# Shaping a minibinder for a GNAT acetyltransferase

The target is an acetyltransferase of the GNAT family from Oscillospiraceae, and the binder is a 74-residue miniprotein.

Target sequence: MNSGLQIKTVHTDAELELFSPVIRRAFLTVAEEFHLTPETAPTNPAYAGVESLIAMRDRGIQLYGAWHASRPAGFVALEDAGDGLFYLERLAVLPDLRHRGYGTDLIRFAEERARQQGGRSISIGIIYENTILRSWYIQYGFQETGTKSFPHLPFTVGFLKLDLV

Starting binder: MIDVEIFSEYLTERQLEVLRALADSMDDDDSDGDYDAADVLDLKEAVLASGNPNLVRLFYYALRYIDGDIQAAV

The predicted pose of the binder on its target:
């Protein structure tokens, strides 16, 4: 049985307050797995407050919250970067709700939204060393486009792209 | 596209340098910027303490391409 997520645009400060903890909890498990701390990776979403979501909304980034029944359970953001390119950001599923296809549901929702807006590709950046997540994106249809190291990050960033046309 | 110099009353010169470097760095393959995670944490703390919503927005905009982990395990 598909228990179904209900995915909706979120906009108000109250809604962002509901989903900020969802993102933090989801990213904290990954941060712990890769030994990140607020000192070694201060920009990681595990350590971001609601002000980061407010900044994203105010920039015009499309924010989508997901409920499992009445529980805030997942999140995804979609940014129109111009020229048919979209960025997918903050993909999150609560740890106790993982491995039920909900991450795939969120990506499919974002992909359909990007297509409806004339999107030609969706790009993401991940911890390159997270081989399970990297394989999951490849299996969905993303292709690796490169890696980059930054002076303030303790990991390699892996870039992937999904062609929509 | 905000000129970071307009925030000079909220940030030290070093913090402005770090913010400028973050804003510039996403496509530069020789990103040998003279800053580290401690510099970015220091900047983040100053940004959040400033009470300036435009500075907060610029800081998080500057990070969009270097936020290397955008998903928790799905």
């Amino acid at each position: 049985m598909n228990s179904g997520l209900q995915i909706k645009t979120v906009h108000t400060d109250a809604e962002l307050e509901l989903f900020s903890p969802v993102i933090r909890r989801a990213f904290l498990t990954v941060a712990e797995e890769f030994h990140l701390t607020p000192e070694t990776a201060p920009t990681n979403p595990a350590y971001a407050g609601v002000e980061s979501l407010i900044a994203m909304r105010d920039r015009g980034i499309q924010l989508y919250g997901a409920w499992h029944a009445s529980r805030p359970a997942g999140f995804v953001a979609l940014e129109d970067a111009g020229d048919g390119l979209f960025y997918l950001e903050r993909l999150a599923v609560l740890p106790d709700l993982r491995h039920r296809g909900y991450g795939t549901d969120l990506i499919r929702f974002a992909e359909e939204r990007a297509r409806q807006q004339g999107g030609r590709s969706i790009s993401i950046g991940i911890i390159y060393e997270n081989t399970i997540l990297r394989s999951w994106y490849i299996q969905y249809g993303f292709q690796e486009t490169g890696t980059k190291s930054f002076p303030h990050l303790p990991f390699t960033v892996g870039f992937l792209k999904l062609d929509l046309v | 596209m905000i000129d970071v110099e307009i925030f000079s009353e909220y940030l030290t010169e070093r913090q402005l340098e770090v913010l400028r470097a973050l804003a510039d760095s996403m496509d530069d393959d020789d990103s040998d910027g003279d800053y580290d995670a401690a510099d970015v944490l220091d900047l983040k703390e100053a940004v959040l303490a400033s009470g300036n919503p435009n500075l907060v927005r610029l800081f998080y905009y500057a990070l969009r391409y270097i936020d290397g982990d955008i998903q928790a395990a799905v």

The binder has three helices and a short C-terminal tail. Helix 1 reaches target K148, while helix 2 lies against the target loops carrying P42 and H152. Helix 3 runs past a polar stretch of the target that includes E51, D58 and R59. The tail pairs its backbone with target L91 and sits among hydrophobic target residues such as I124 and W136.

All structures here are computed, and each reported effect comes from a model's assessment of the predicted interface rather than from a measurement. Every variant is made from the best design so far, called the working design, and compared with it.

## Along the helices and into the tail

L63S shortens a helix 3 leucine that rests against target T43. The variant is predicted to behave much like the working design, so the leucine stays. Serine still contacts T43, suggesting that this spot does not require a large hydrophobic side chain.

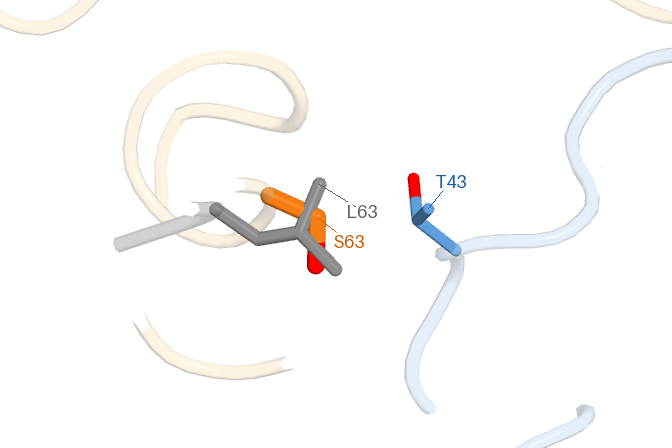
L63S beside target T43, with the old side chain in gray, the new one in orange and the target in blue. Dashes in these pictures mark polar contacts in a single prediction; some don't hold up in repeat predictions, and the text doesn't count them.

K44R+D69S changes a helix 2 lysine that hydrogen-bonds to the backbone of target P42 and Y47, and a helix 3 aspartate lying against target F27 and I127. Next to the working design, this variant is predicted to bind worse and is dropped. Serine keeps the aspartate's neighbors, but arginine only grazes the lysine's partners. The lost hydrogen bonds may matter even though the positive charge remains, but neither mutation is tested alone.

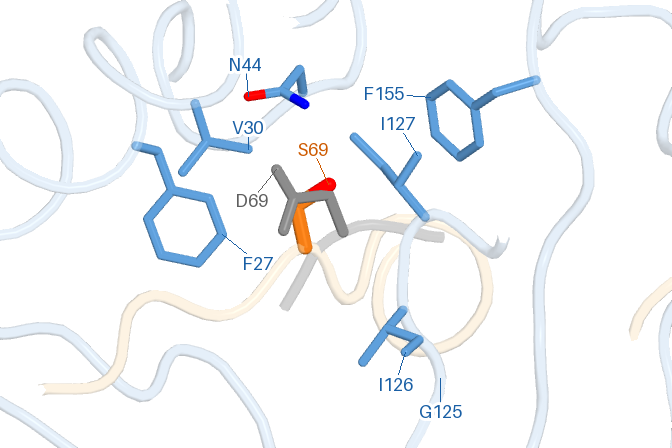
D69S among target residues including F27, G125 and I127.

D27E+Y60L alters a helix 1 aspartate with no stable target contact and a helix 3 tyrosine that covers target E51, S52 and A55, hydrogen-bonding to E51. With both in place, the binder is expected to underperform the working design. Binder E27 remains out of contact, and L60 reaches only S52. Losing the tyrosine's broad ring and hydroxyl is the likelier cause.

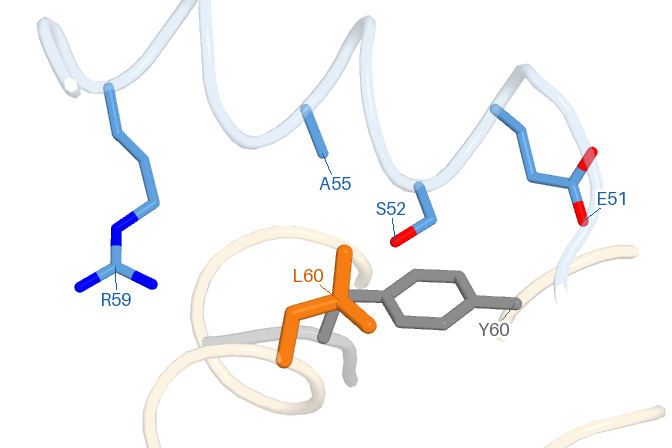
Y60L with target E51, S52, A55 and R59.

V40H+I70M replaces a helix 2 valine nestled against target P42 and H152, plus a tail isoleucine that touches target L88, E89 and I124 and pairs with the L91 backbone. In the prediction, the target is engaged less well than by the working design. The model cannot place this variant reliably, so its contacts offer no explanation.

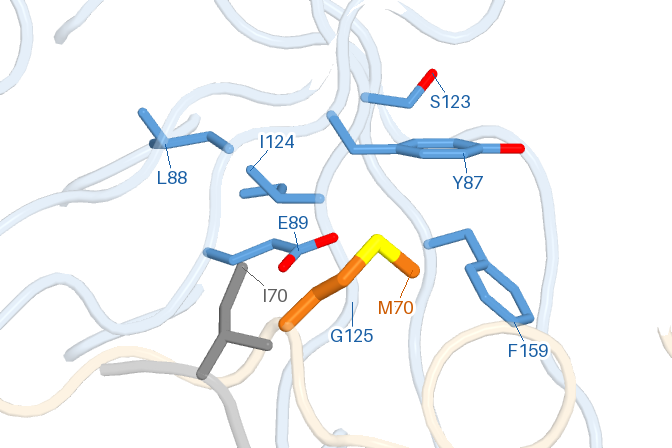
I70M with nearby target residues including L88, E89 and I124.

Y65R swaps a helix 3 tyrosine that only brushes target Y87, F150 and F159. What it does, basically, is leave predicted binding as it was, and it is not kept. Arginine lies against Y87 and hydrogen-bonds to it, a reminder that an added contact need not bring a net gain.

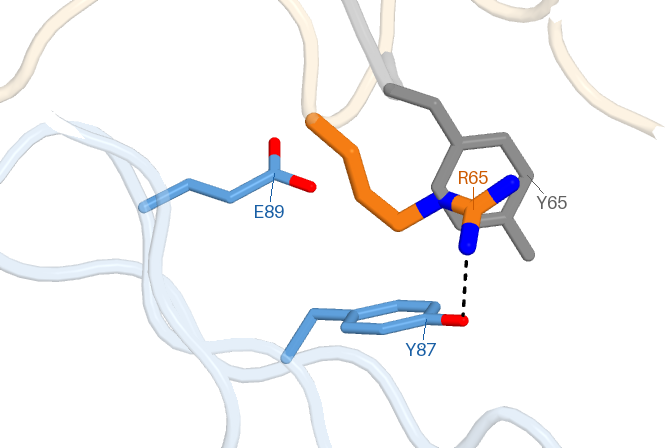
Y65R next to target Y87 and E89.

L41A+R64Y trims a helix 2 leucine touching target E39 and P42, and replaces a helix 3 arginine that forms a salt bridge with target E79 while sitting near target R59. The variant behaves as a compromised binder in the model. Alanine retains only P42, and tyrosine finds no lasting partner. Any relief from having two positive charges close together seems outweighed by the lost salt bridge and packing.

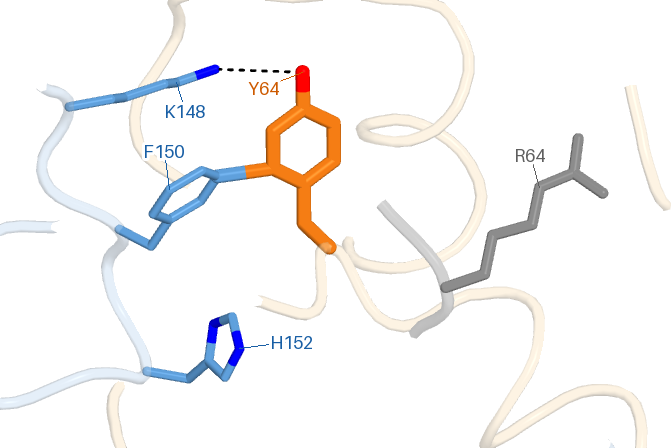
R64Y, with the old binder overlaid on the new pose, and target K148, F150 and H152.

D27F puts an aromatic ring on helix 1, where the aspartate has no consistent target partner. The variant is predicted to bind about as well as the working design, which stays unchanged. The ring merely skims target K148, so this position probably lies too far out to contribute much.

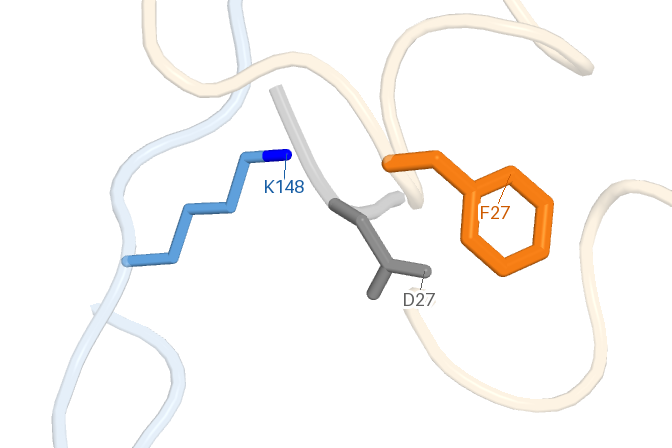
The binder's D27F mutation near target K148.

A37T+A73W enlarges two alanines: one in helix 2 against target T40 and H152, and one in the tail whose backbone hydrogen-bonds to target R98. The modelled binder falls short of the working design. Threonine gains a hydrogen bond to the H152 backbone, but tryptophan loses the R98 bond and hardly reaches target H99 and L133. The bulky ring may fit poorly, though the threonine could share the blame.

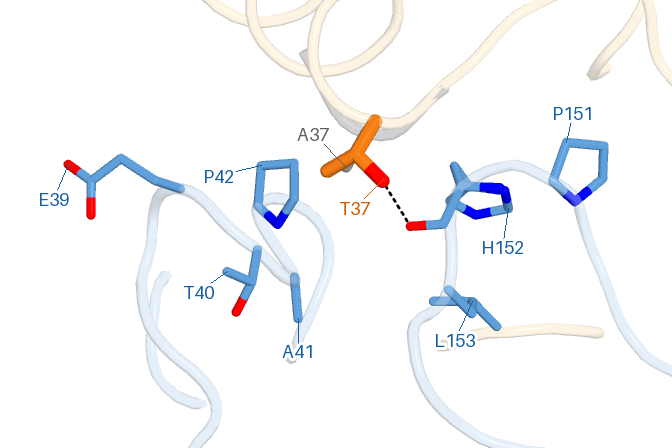
A37T among target residues including T40, P42 and H152.

D36M+Y65K changes two lightly engaged residues, a loop aspartate near target P151 and H152 and the tyrosine near target Y87, F150 and F159. The target is predicted to be held less well than by the working design. Both replacements make only glancing contacts, and binder I66 loses touch with H152. These small shifts do not clearly explain the decline.

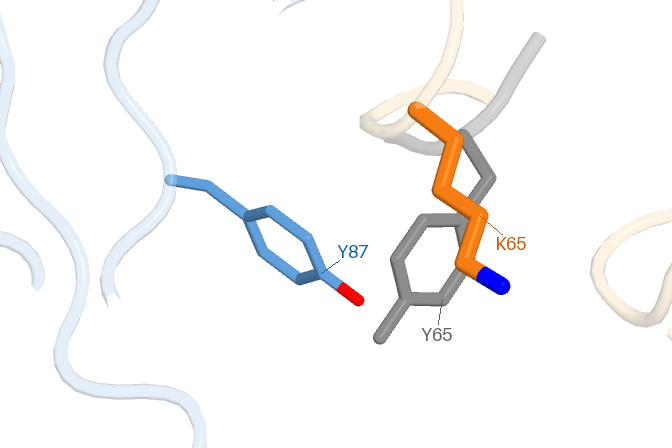
Y65K beside target Y87.

V40E+R57S replaces the valine against target P42 and H152, along with a helix 3 arginine resting on target A55 and D58. The pair sharply reduces predicted binding, and no dependable pose emerges. Burying a charge in the valine's place could be costly, and both variants with a larger, polar residue there fare badly, but each carries a second mutation.

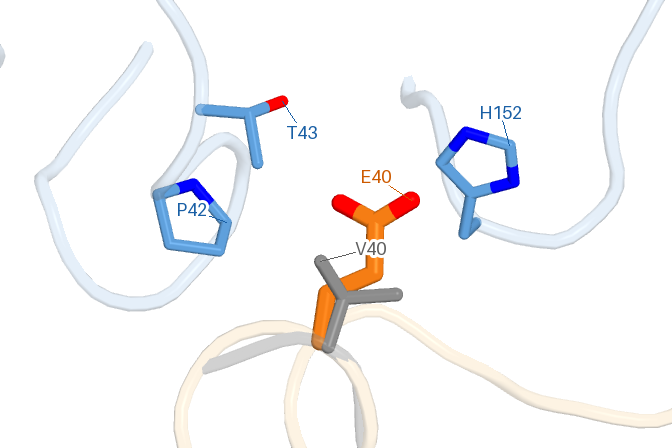
V40E with target P42, T43 and H152.

R57F+Y60M changes that same arginine and the tyrosine spanning target E51, S52 and A55. This variant is modelled as a weaker binder, so the starting sequence remains the working design. Phenylalanine finds target A55, M56 and R59. Methionine keeps only S52 of the tyrosine's partners, although its backbone bonds to target R90. As with leucine at binder position 60, the missing E51 hydrogen bond is a plausible cost.

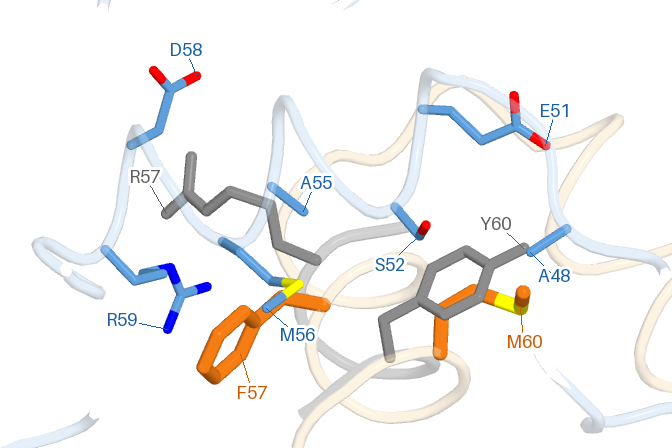
R57F and Y60M facing target residues including E51, S52, A55 and R59.

## The target's strands and the H152 loop

S25E+D69L changes a helix 1 serine whose backbone hydrogen-bonds to target K148, and the aspartate against target F27 and I127. Next to the working design, this variant is predicted to bind better, and both mutations are carried forward.

Glutamate forms a salt bridge with K148. Leucine occupies a different spot from the aspartate, against target Y87, G125 and F159, and pairs its backbone with G125. Binder Q71 shifts too, trading its hydrogen bond to target Y137 for one to the target's L91 backbone. A complementary charge and a nonpolar side chain among aromatic rings both make chemical sense, but their contributions cannot be separated.

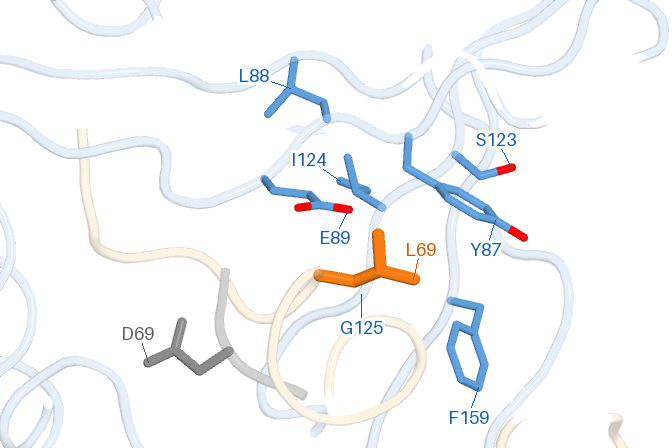
D69L, with the old binder overlaid on the new pose, among target residues including Y87, G125 and F159.

I66S replaces a helix 3 isoleucine that now touches target F150, H152 and L153. With serine in place, the binder is expected to outbind the working design, and the mutation is kept. Serine stays against F150 and adds a hydrogen bond to H152. This single change earns the credit, probably because a small hydroxyl suits the histidine's polar ring better than hydrocarbon bulk does.

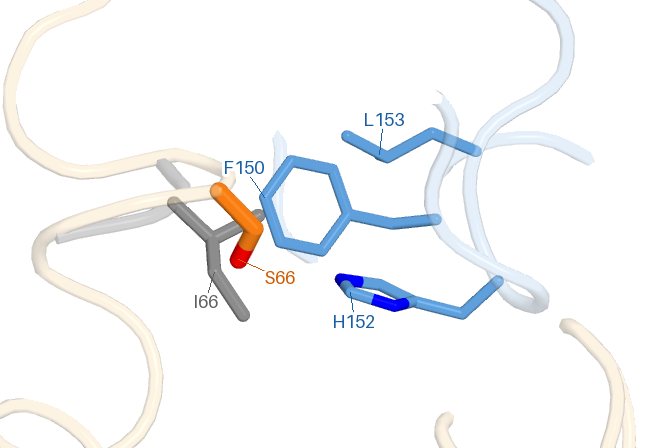
I66S beside target F150, H152 and L153.

## Helix 3, its neighbors and the tail

R57Q+A73M changes the arginine that touches target A55 and now forms a salt bridge with target D58, plus the tail alanine, now only loosely near target V30, V93, R98 and L133. In the model, the target is engaged about as well as before, and neither mutation is kept. Glutamine rests on target R59 without the salt bridge, while methionine contacts target V30, R98, I132 and L133 and makes a backbone hydrogen bond to R98. A gain may offset a loss, or both may matter little.

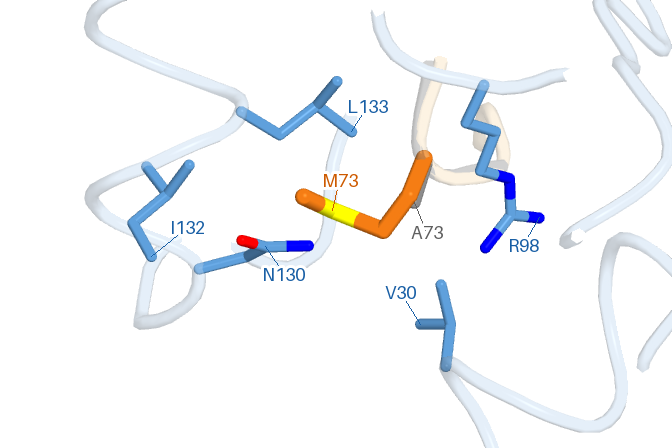
A73M among target residues including V30, R98, I132 and L133.

M26L+Y65P alters a helix 1 methionine with no lasting target contact and the tyrosine that now leans on target Y87. The pair leaves predicted binding essentially where it was and is set aside. Leucine stays off the interface, proline touches target F150, and binder D67 gains a salt bridge with target R90. Proline often disrupts helices, but may be tolerated this close to the end of one.

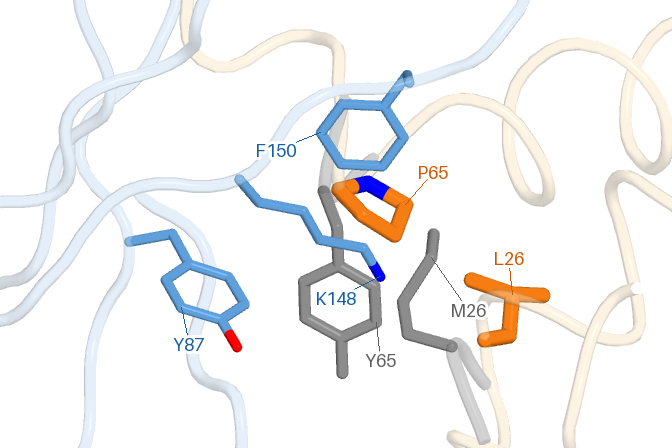
Y65P and M26L with target Y87, K148 and F150.

M26A+Y65L revisits the same unengaged methionine and the tyrosine on target Y87. The variant is predicted to behave as an improved binder and becomes the working design. Alanine makes no stable target contact, and leucine keeps Y87. Elsewhere, binder E25 gains contact with target F150, and binder A73 with target R98. The smaller side chains may let the binder settle more snugly, but the contacts do not reveal which mutation matters.

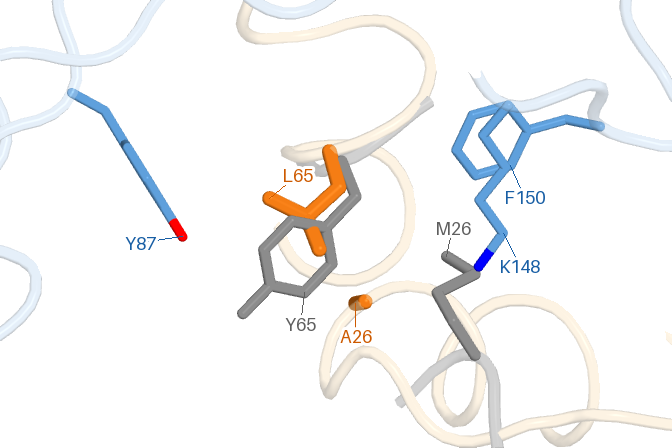
Y65L and M26A with target Y87, K148 and F150.

D67G+V74R removes a helix 3 aspartate that hydrogen-bonds to target T43 and H152, and replaces the terminal valine tucked against target L91, G103 and W136. This variant is predicted to bind worse than the working design and is dropped. Glycine loses both hydrogen bonds, while arginine keeps W136 but exchanges the other partners for target H99. The salt bridge from binder E25 to target K148 also disappears. Either the lost polar contacts or a charge at a hydrophobic site could be responsible.

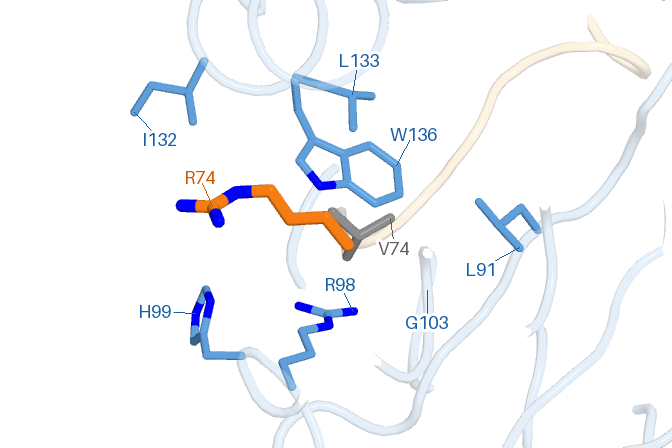
V74R among target residues including L91, H99, G103 and W136.

## The whole interface

The best design carries S25E+M26A+Y65L+I66S+D69L. Its interface is modelled with confidence, and it is predicted to bind far better than the starting design.

Final binder: MIDVEIFSEYLTERQLEVLRALADEADDDDSDGDYDAADVLDLKEAVLASGNPNLVRLFYYALRLSDGLIQAAV

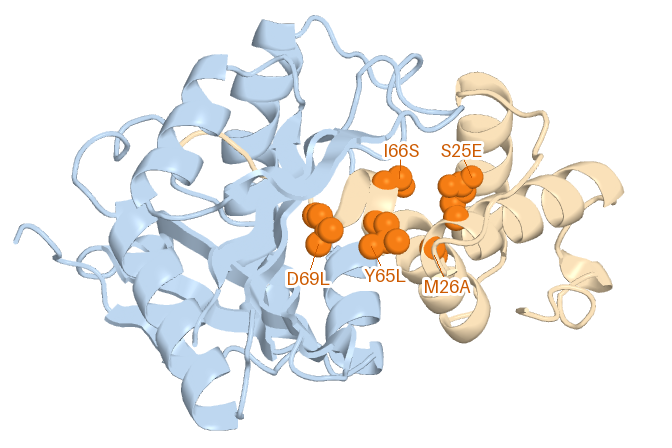
The final complex, with the target in pale blue, the binder in pale orange and side chains that differ from the start as orange spheres.

The predictions favor a binder that pairs its backbone with target G125 and surrounds that pairing with nonpolar side chains. Binder L65 and L69 lie on target Y87, binder I70 meets target I126 and V157, and binder V74 ends the tail against target L91 and W136. Around the target's K148 and H152, the preference is for matched polar groups on the binder: a negative charge at position 25, a small hydroxyl at 66 and a hydrogen-bonding aspartate at 67. Of the adopted mutations, only I66S shows its benefit alone.

Along the binder's helices, the predictions favor keeping nonpolar V40 and L41, K44 for its bonds to the target backbone, Y60 for target E51 and R64 for target E79. Binder positions 27 and 63 each tolerate a very different side chain. The changes to avoid, all inferred from paired mutations, are larger polar residues at binder position 40, loss of the tyrosine at 60 or the salt bridge at 64, glycine at 67, tryptophan at 73 and a positive side chain at 74.